# Designing a minibinder for elongation factor P

The target is elongation factor P, a bacterial protein that helps ribosomes translate runs of proline. The binding site lies across several strands and their neighboring loops.

Target sequence: MKINGNAIRPGNVIEHQDRLWRAVKIQHTQPGKGGAYLQVELKDIRSGTKLNERFRSSETVEKVRLDQKDFQYLYAEGDMHTFMDNETYDQISLSAEAIGEDQVVYLQDGMAVMIESFENEPLGVRLPDHVTLEVAEADAVVKGQTASSSYKPAVLENGDRTLVPPHIEAGTRVVIATEDGSYVERAKD

Starting binder, a helical design of 65 residues: DLLDELAAAIEEHGPSSWEARVAFAAYLLAEDGPDEFQRSYRAFNREQRRSPGRWLLRWWRRHRR

Computed backbone of the complex, before any changes:
């Protein structure tokens, strides 16, 4: 779908220079002379490469809609991770690179994910914003230590490391933000 | 029918095969729905680690017909 440059919004996907880009940052500029333009930080959906572009506000840009389908995570074999389509039960497999090396550590058997595709090509996997994990290792709680003390290192059941409040001990289930691996709260289950 | 596919996968590839496990996963998703699938699939995976294929065969015999 063709749109004007001034219609580009963060999160939009565009086709530009024969590649698919997600607009991540946008700045409108209205100079005293010359026409208005947008400065757009683009991220290549496949490679992650960043590109800063200028578009005139009236310039035509090709906006793309990605297909979004729900899948369940099944298993891994080596670097390849297999998912099942919730509607068709068909399987697809994606590499750790395609998922994101920093994201693949949060995959759990049976986890619901969303897979984005363009013309039947899987482009990326969106994990839930939060995941519950058990703390495998953390320093013991010291009597009298307050929750406002500095965060301490912990090792989660998936082997990943994070910082947790001082009162968290091994065996505690915690909620982790998948975006950056940060501790959010104790699990309420 | 997902149960027919499961039966075929067990017959052709064996009850410990990935084909049978994925066929059972599809059955679990259809029966339990997306909201419960993770819990039931993880429970199934634990049983498969304890007794590969044997748990699935016992389940199949109880639920056949």
């Amino acid at each position: 779908m063709k749109i004007n440059g001034n219609a580009i919004r963060p999160g939009n996907v565009i086709e530009h220079q024969d590649r698919l880009w997600r607009a991540v940052k946008i700045q409108h500029t209205q100079p005293g002379k010359g026409g208005a333009y947008l400065q757009v930080e683009l991220k290549d959906i496949r490679s992650g490469t960043k590109l800063n572009e200028r578009f005139r506000s009236s310039e035509t840009v090709e906006k793309v809609r990605l297909d979004q389908k729900d899948f369940q995570y099944l298993y891994a074999e080596g670097d390849m991770h297999t998912f099942m389509d919730n509607e068709t039960y068909d399987q697809i497999s994606l590499s750790a690179e395609a998922i994101g090396e920093d994201q693949v550590v949060y995959l759990q058997d049976g986890m619901a994910v969303m897979i984005e595709s363009f013309e039947n090509e899987p482009l990326g996997v969106r994990l839930p914003d939060h995941v519950t994990l058990e703390v495998a290792e953390a320093d013991a709680v010291v009597k009298g230590q307050t929750a406002s003390s500095s965060y301490k290192p912990a090792v989660l059941e998936n082997g990943d490391r994070t910082l947790v409040p001082p009162h968290i001990e091994a065996g505690t289930r915690v909620v982790i933000a998948t975006e950056d691996g940060s501790y959010v709260e104790r699990a309420k289950d | 029918d997902l149960l027919d596919e499961l039966a075929a996968a067990i017959e052709e590839h064996g009850p410990s095969s990935w084909e049978a496990r994925v066929a059972f996963a599809a059955y679990l998703l259809a029966e339990d729905g997306p909201d419960e699938f993770q819990r039931s699939y993880r429970a199934f995976n634990r049983e498969q680690r304890r007794s590969p294929g044997r748990w699935l065969l016992r389940w199949w015999r109880r639920h056949r017909r």

At the outset, the binder's second helix lies against target residues including Leu74, Tyr75, Met84 and Tyr89, while its third helix reaches Gln108, Asp109 and Gly110. Every structure and binding outcome described here is computed rather than measured.

Each variant adds a mutation to the parent sequence, meaning the best design so far. Residues numbered up to 65 are the binder's, and higher numbers refer to the target.

## Threonine in place of Phe37

What does threonine do in place of Phe37, on the third helix?

Prediction: The variant comes out far behind and is dropped. Phe37 rests against the target's Gln72, Leu74, Met84 and Gly110, whereas the threonine variant cannot be placed reliably. A small polar side chain probably leaves this largely nonpolar patch unfilled.

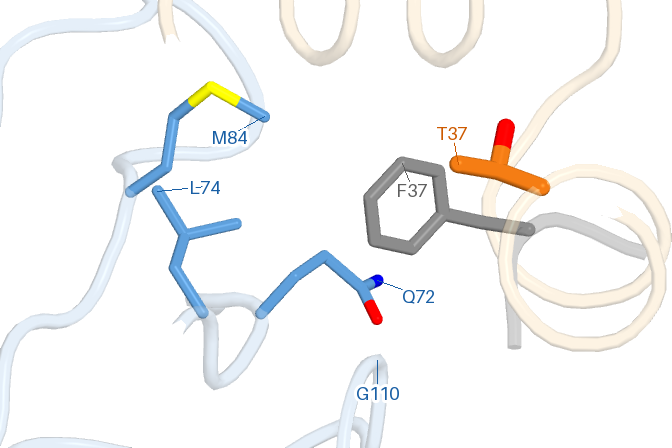
Threonine (orange) in place of Phe37 (gray), overlaid on the parent's pose, with target Gln72, Leu74, Met84 and Gly110 in blue. Only one of the repeated predictions is pictured each time, with dashes for its possible hydrogen bonds; a bond that most other predictions lack is treated as absent in the text.

## Aspartate in place of Gln38

How does the third helix take aspartate in place of Gln38?

Prediction: This mutation underperforms badly in silico, so the parent sequence stands. Gln38 hydrogen-bonds to target Gln108 and touches Gly110; with aspartate, no dependable binding arrangement emerges. The shorter, acidic side chain may be repelled by nearby Asp109.

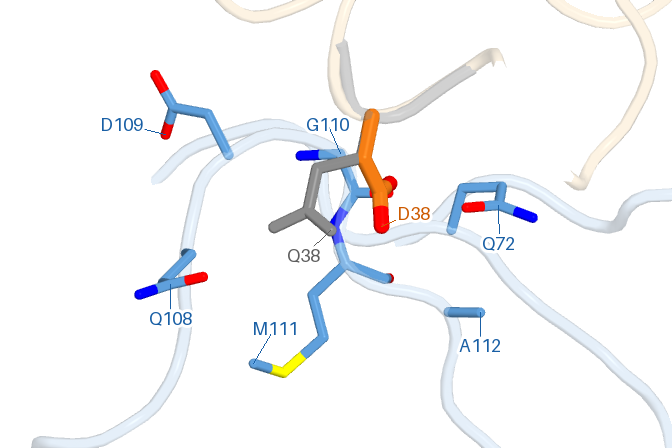
Aspartate in place of Gln38, overlaid on the parent's pose, near target Gln108, Asp109 and Gly110.

## Valine in place of Ala26

What follows from valine in place of Ala26, on the second helix?

Prediction: Valine comes out ahead and enters the parent sequence. Alanine meets only target Tyr89, while valine also reaches Met84. The extra nonpolar packing seems to outweigh the loss of binder Leu2's contact with Tyr89.

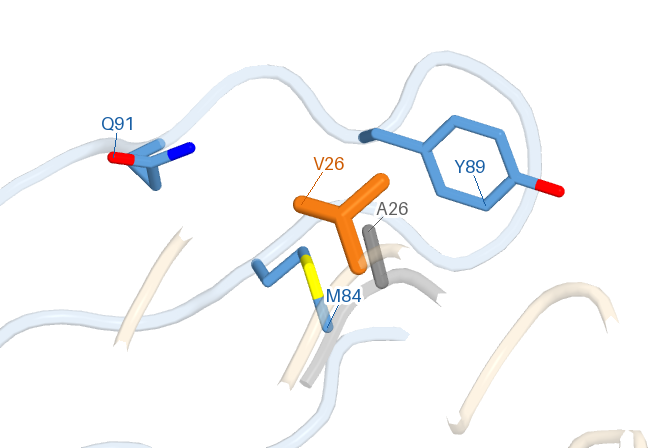
Valine in place of Ala26, with target Met84, Tyr89 and Gln91.

## Lysine in place of Gln38

How does lysine fare in place of Gln38?

Prediction: It falls far behind and is not kept. In the current parent, Gln38 simply lies against target Gly110. Lysine retains that contact and hydrogen-bonds to Gln108, but binder Tyr41 loses touch with Gly110. Disturbed neighboring packing may cost more than the new bond returns.

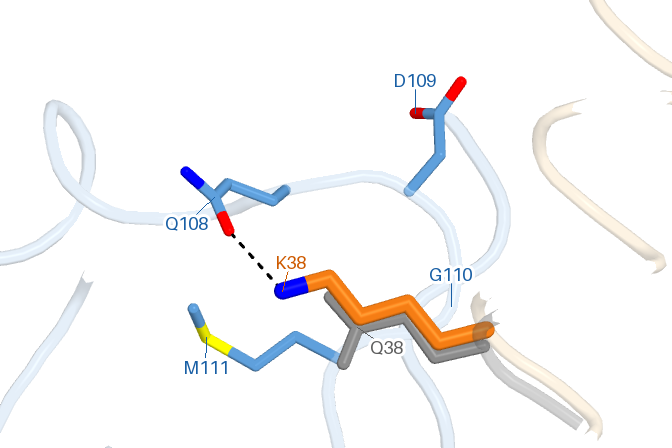
Lysine in place of Gln38, with target Gln108, Asp109, Gly110 and Met111.

## Phenylalanine in place of Val26

What happens with phenylalanine in place of Val26?

Prediction: The variant underperforms in silico, and valine stays. Valine sits against target Met84 and Tyr89, but with phenylalanine the binder docks differently, the ring only grazing Tyr151 and Pro153. It is probably too bulky for the original space.

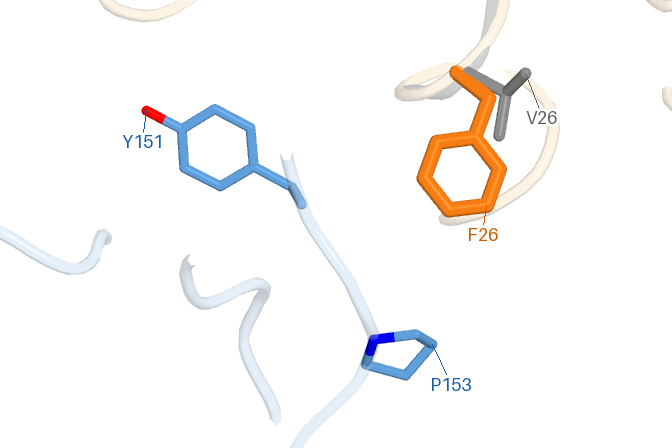
Phenylalanine in place of Val26, with the parent overlaid on the new pose, near target Tyr151 and Pro153.

## Glutamine in place of Ala30

What is the effect of glutamine in place of Ala30, on the second helix?

Prediction: The two designs come out about level, and the parent sequence is retained. Either side chain only brushes target Tyr89, suggesting a position at the rim of the interface.

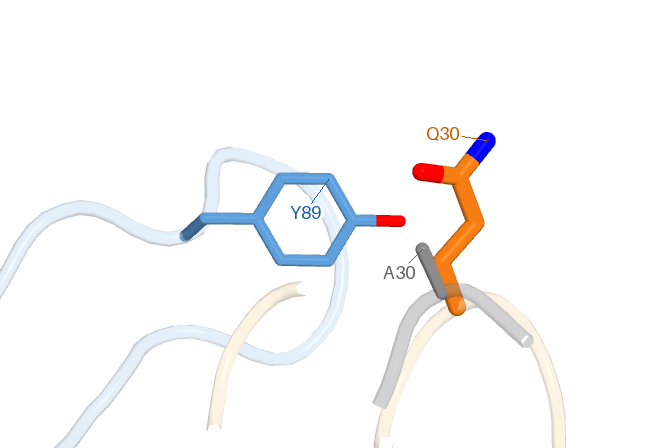
Glutamine in place of Ala30, beside target Tyr89.

## Glutamine in place of Leu29

How does the second helix take glutamine in place of Leu29?

Prediction: Glutamine comes out behind and is set aside. Leucine contacts target Gln72, Met84, Asn86 and Tyr89. The variant settles in another orientation, where glutamine meets Ser150 and Tyr151 and hydrogen-bonds to the latter's backbone. Leucine's nonpolar surface likely helps hold the original placement.

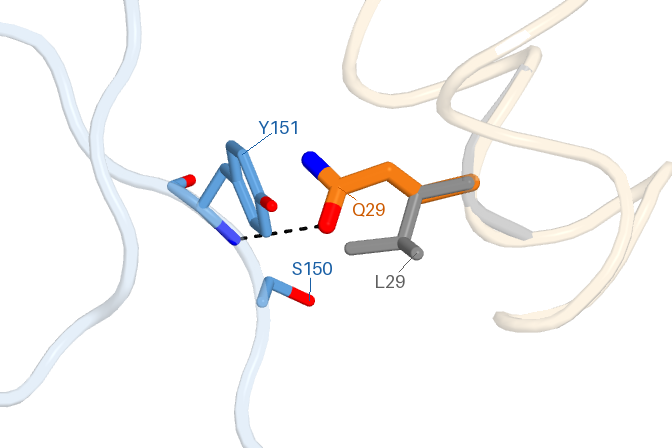
Glutamine in place of Leu29, with the parent overlaid on the new pose, near target Ser150 and Tyr151.

## Lysine in place of Ala25

What does lysine do in place of Ala25, on the second helix?

Prediction: It underperforms by a wide margin in silico, so alanine remains. Ala25 lightly touches target Leu74 and Met84, and the lysine variant has no trustworthy placement. A long, charged side chain probably fits poorly beside these nonpolar residues.

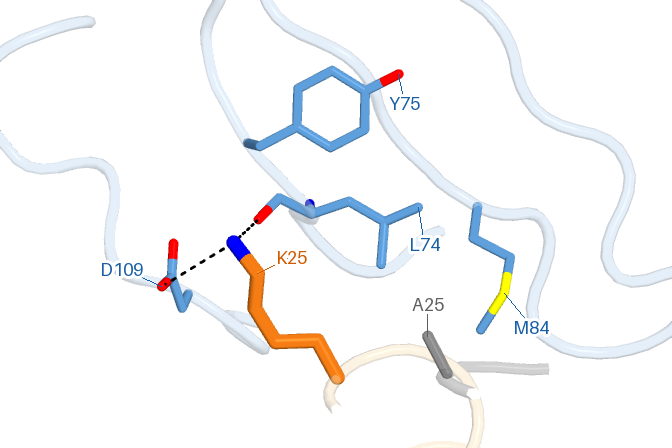
Lysine in place of Ala25, with target Leu74, Tyr75, Met84 and Asp109.

## Leucine in place of Tyr41

How does leucine fare in place of Tyr41, on the third helix?

Prediction: The variant lands far behind and is discarded. Tyrosine lies against target Leu74, Asp109 and Gly110 and hydrogen-bonds to the Leu74 backbone. Leucine still meets Leu74 and Asp109 but loses Gly110 and the hydrogen bond, which plausibly explains the drop.

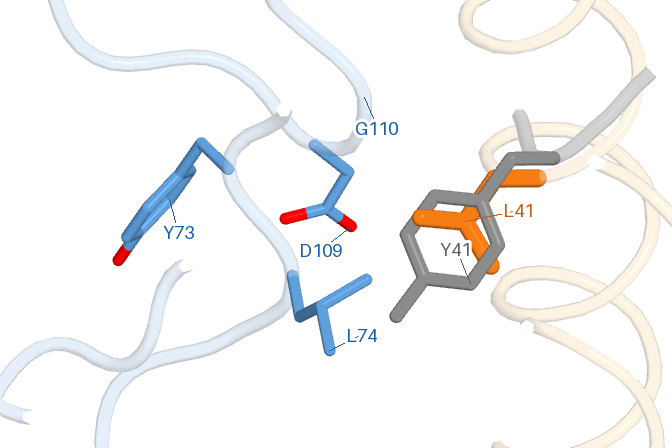
Leucine in place of Tyr41, with target Tyr73, Leu74, Asp109 and Gly110.

## Alanine in place of Arg42

What follows from alanine in place of Arg42, on the third helix?

Prediction: This variant outperforms its parent in silico and becomes the parent sequence. Arginine rests against target Asp109, which alanine hardly reaches. However, binder Arg49 now forms a salt bridge with Asp109, and Gln38 gains contact with target Met111. Removing one arginine may make room for a better-placed one.

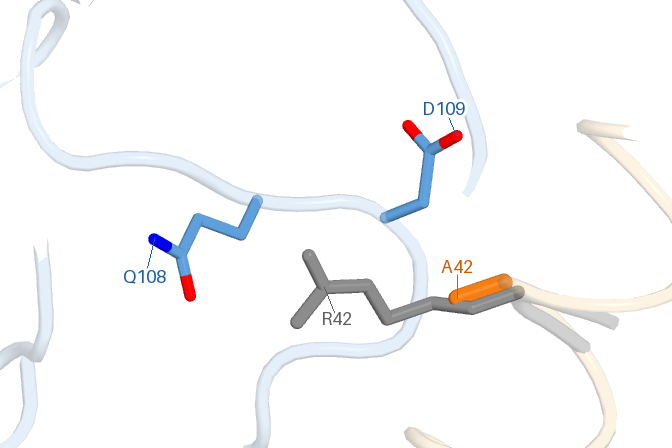
Alanine in place of Arg42, with target Gln108 and Asp109.

## Leucine in place of Tyr41, alongside Ala42

With Ala42 present, what does leucine do in place of Tyr41?

Prediction: Again it comes out far behind, and tyrosine stays. This time leucine keeps target Leu74 and Gly110 but loses Asp109. The backbone hydrogen bond disappears in both leucine variants, making its loss a likely shared cause.

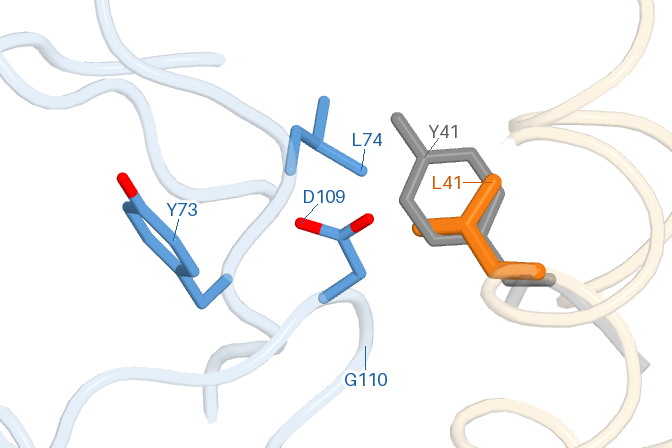
Leucine in place of Tyr41, near target Tyr73, Leu74, Asp109 and Gly110.

## Glutamate in place of Val22

What happens with glutamate in place of Val22, on the second helix?

Prediction: The result is roughly a tie, leaving the parent sequence unchanged. Valine skims target Tyr75 and Gln91, and glutamate skims only Gln91. The charge is presumably tolerated because it can stay exposed to water.

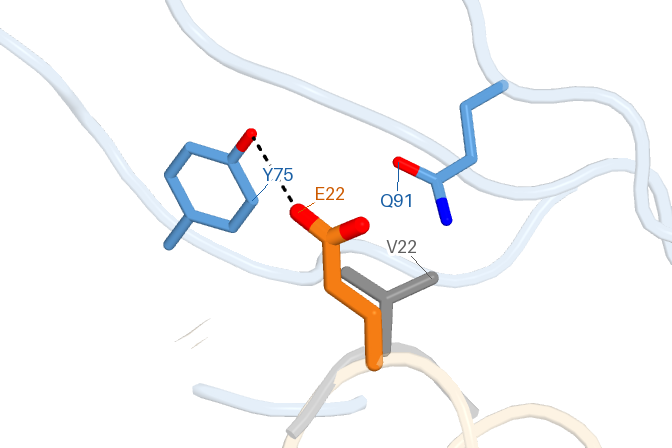
Glutamate in place of Val22, with target Tyr75 and Gln91.

## Isoleucine in place of Ala25

How does isoleucine fare in place of Ala25?

Prediction: It underperforms in silico and is not carried forward. Isoleucine engages target Leu74 and Met84 more fully than alanine, but binder Val26 and Phe37 both lose contact with Met84. Together with the lysine result, this suggests that position 25 has little room to spare.

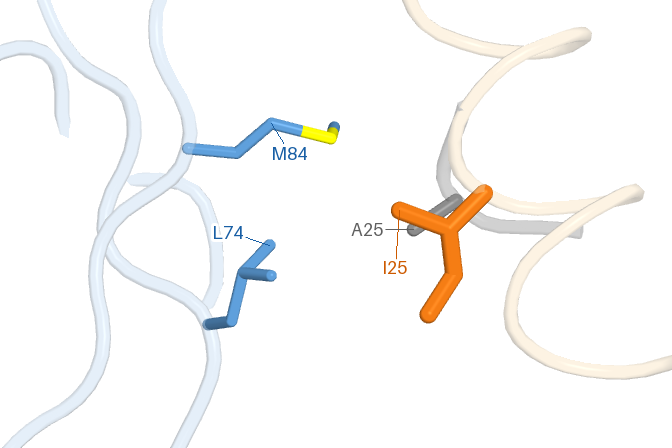
Isoleucine in place of Ala25, with target Leu74 and Met84.

## Leucine in place of Ala30

What is the effect of leucine in place of Ala30?

Prediction: The variant runs about even with the parent sequence, which is kept. Like alanine, leucine only grazes target Tyr89. Binder Val22 gains contact with target Gln91, without evident benefit.

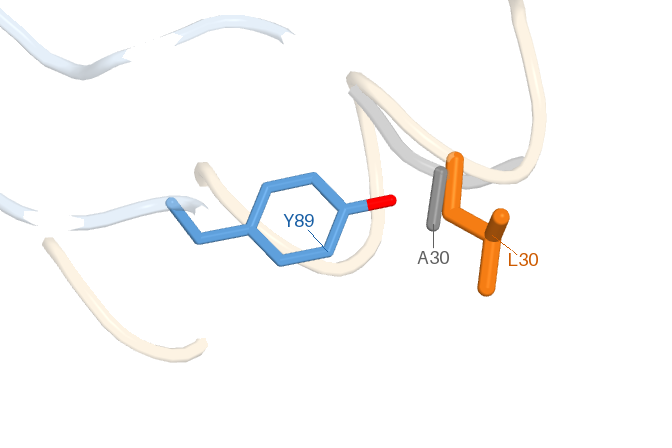
Leucine in place of Ala30, beside target Tyr89.

## Glutamine in place of Phe37

What does glutamine do in place of Phe37?

Prediction: The mutation leaves the design far behind and is rejected. The ring's contacts with target Gln72, Leu74, Met84 and Gly110 give way to an uncertain placement of the whole binder. As with threonine, a polar side chain seems a poor match for this patch.

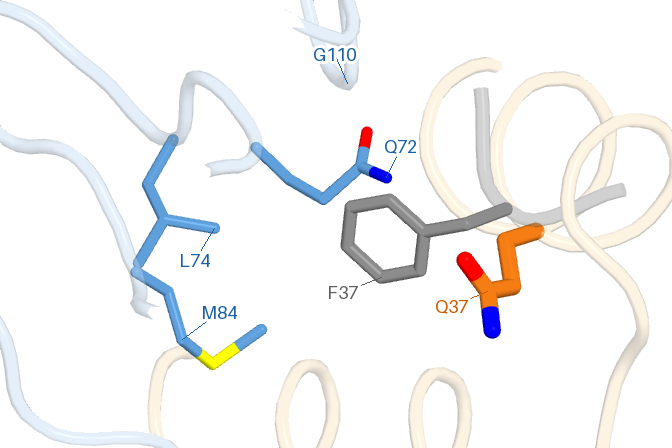
Glutamine in place of Phe37, overlaid on the parent's pose, with target Gln72, Leu74, Met84 and Gly110.

## Leucine in place of Trp18

How does the second helix take leucine in place of Trp18?

Prediction: Leucine outperforms tryptophan in silico and joins the parent sequence. It preserves the contact with target Tyr75 while giving up a hydrogen bond to Glu77, and binder Val22 now settles against Tyr75 too. The smaller side chain may let the helix sit more snugly.

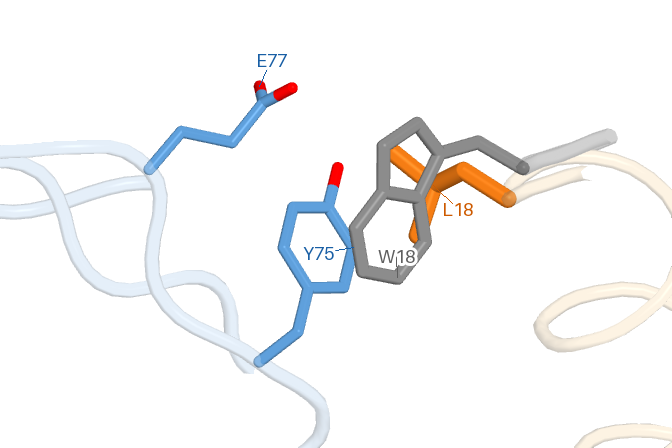
Leucine in place of Trp18, with target Tyr75 and Glu77.

## Phenylalanine in place of Leu18

What follows from phenylalanine in place of Leu18?

Prediction: This variant comes out behind, so leucine remains. Both side chains lie against target Tyr75, and binder Ala30 even gains contact with target Tyr89. The contacts do not explain the result.

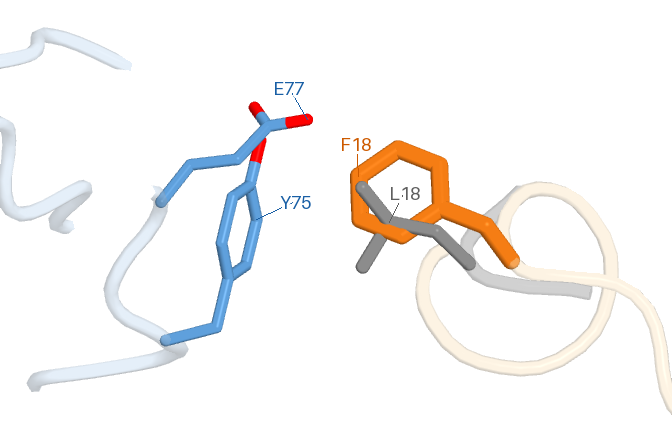
Phenylalanine in place of Leu18, with target Tyr75 and Glu77.

## Tryptophan in place of Phe37

How does tryptophan fare in place of Phe37?

Prediction: It underperforms heavily in silico, and phenylalanine stays. Tryptophan reaches the same target residues, Gln72, Leu74, Met84 and Gly110, but binder Leu29 loses Gln72 and Tyr41 loses Gly110. The larger ring may wedge its neighbors away from the target.

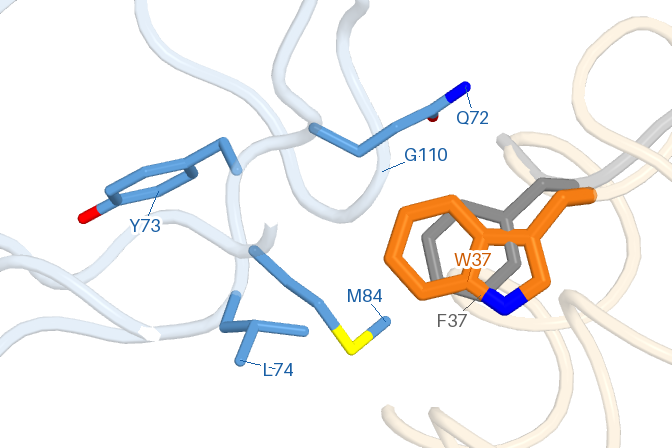
Tryptophan in place of Phe37, with target Gln72, Tyr73, Leu74, Met84 and Gly110.

## The resulting design

The best design carries valine in place of Ala26, alanine in place of Arg42 and leucine in place of Trp18. It comes out far ahead of the starting binder in the prediction, and its interface is modelled with confidence.

Final sequence: DLLDELAAAIEEHGPSSLEARVAFAVYLLAEDGPDEFQRSYAAFNREQRRSPGRWLLRWWRRHRR

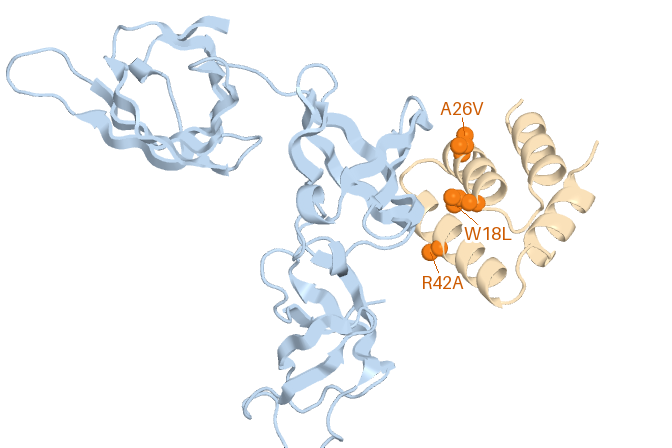
The final complex, with the target in pale blue, the binder in pale orange and side chains that differ from the start as orange spheres.

## What this target wants from a binder

The predictions favor a closely fitted nonpolar core over the target's Leu74, Met84 and Tyr89, supplied by binder Val26, Leu29 and Phe37. Size appears to matter as much as chemistry: valine does better than alanine or phenylalanine at 26, phenylalanine better than tryptophan at 37, and alanine better than the larger residues tried at 25. Against target Tyr75, leucine is preferred at 18 to either aromatic residue tried.

Along the third helix, the favored design adds polar contacts. Tyr41 hydrogen-bonds to the target's Leu74 backbone, Gln38 to Gln108 and Asn45 to Asp109. A small residue at 42 appears to let Arg49 pair with Asp109, although neither Asn45 nor Arg49 is tested by mutation.

The predictions argue against polar residues at 29 and 37, extra bulk at 25, an aromatic ring at 26, either charge at 38 and the loss of tyrosine at 41. Positions 22 and 30 tolerate the mutations tried, with no clear gain in predicted binding.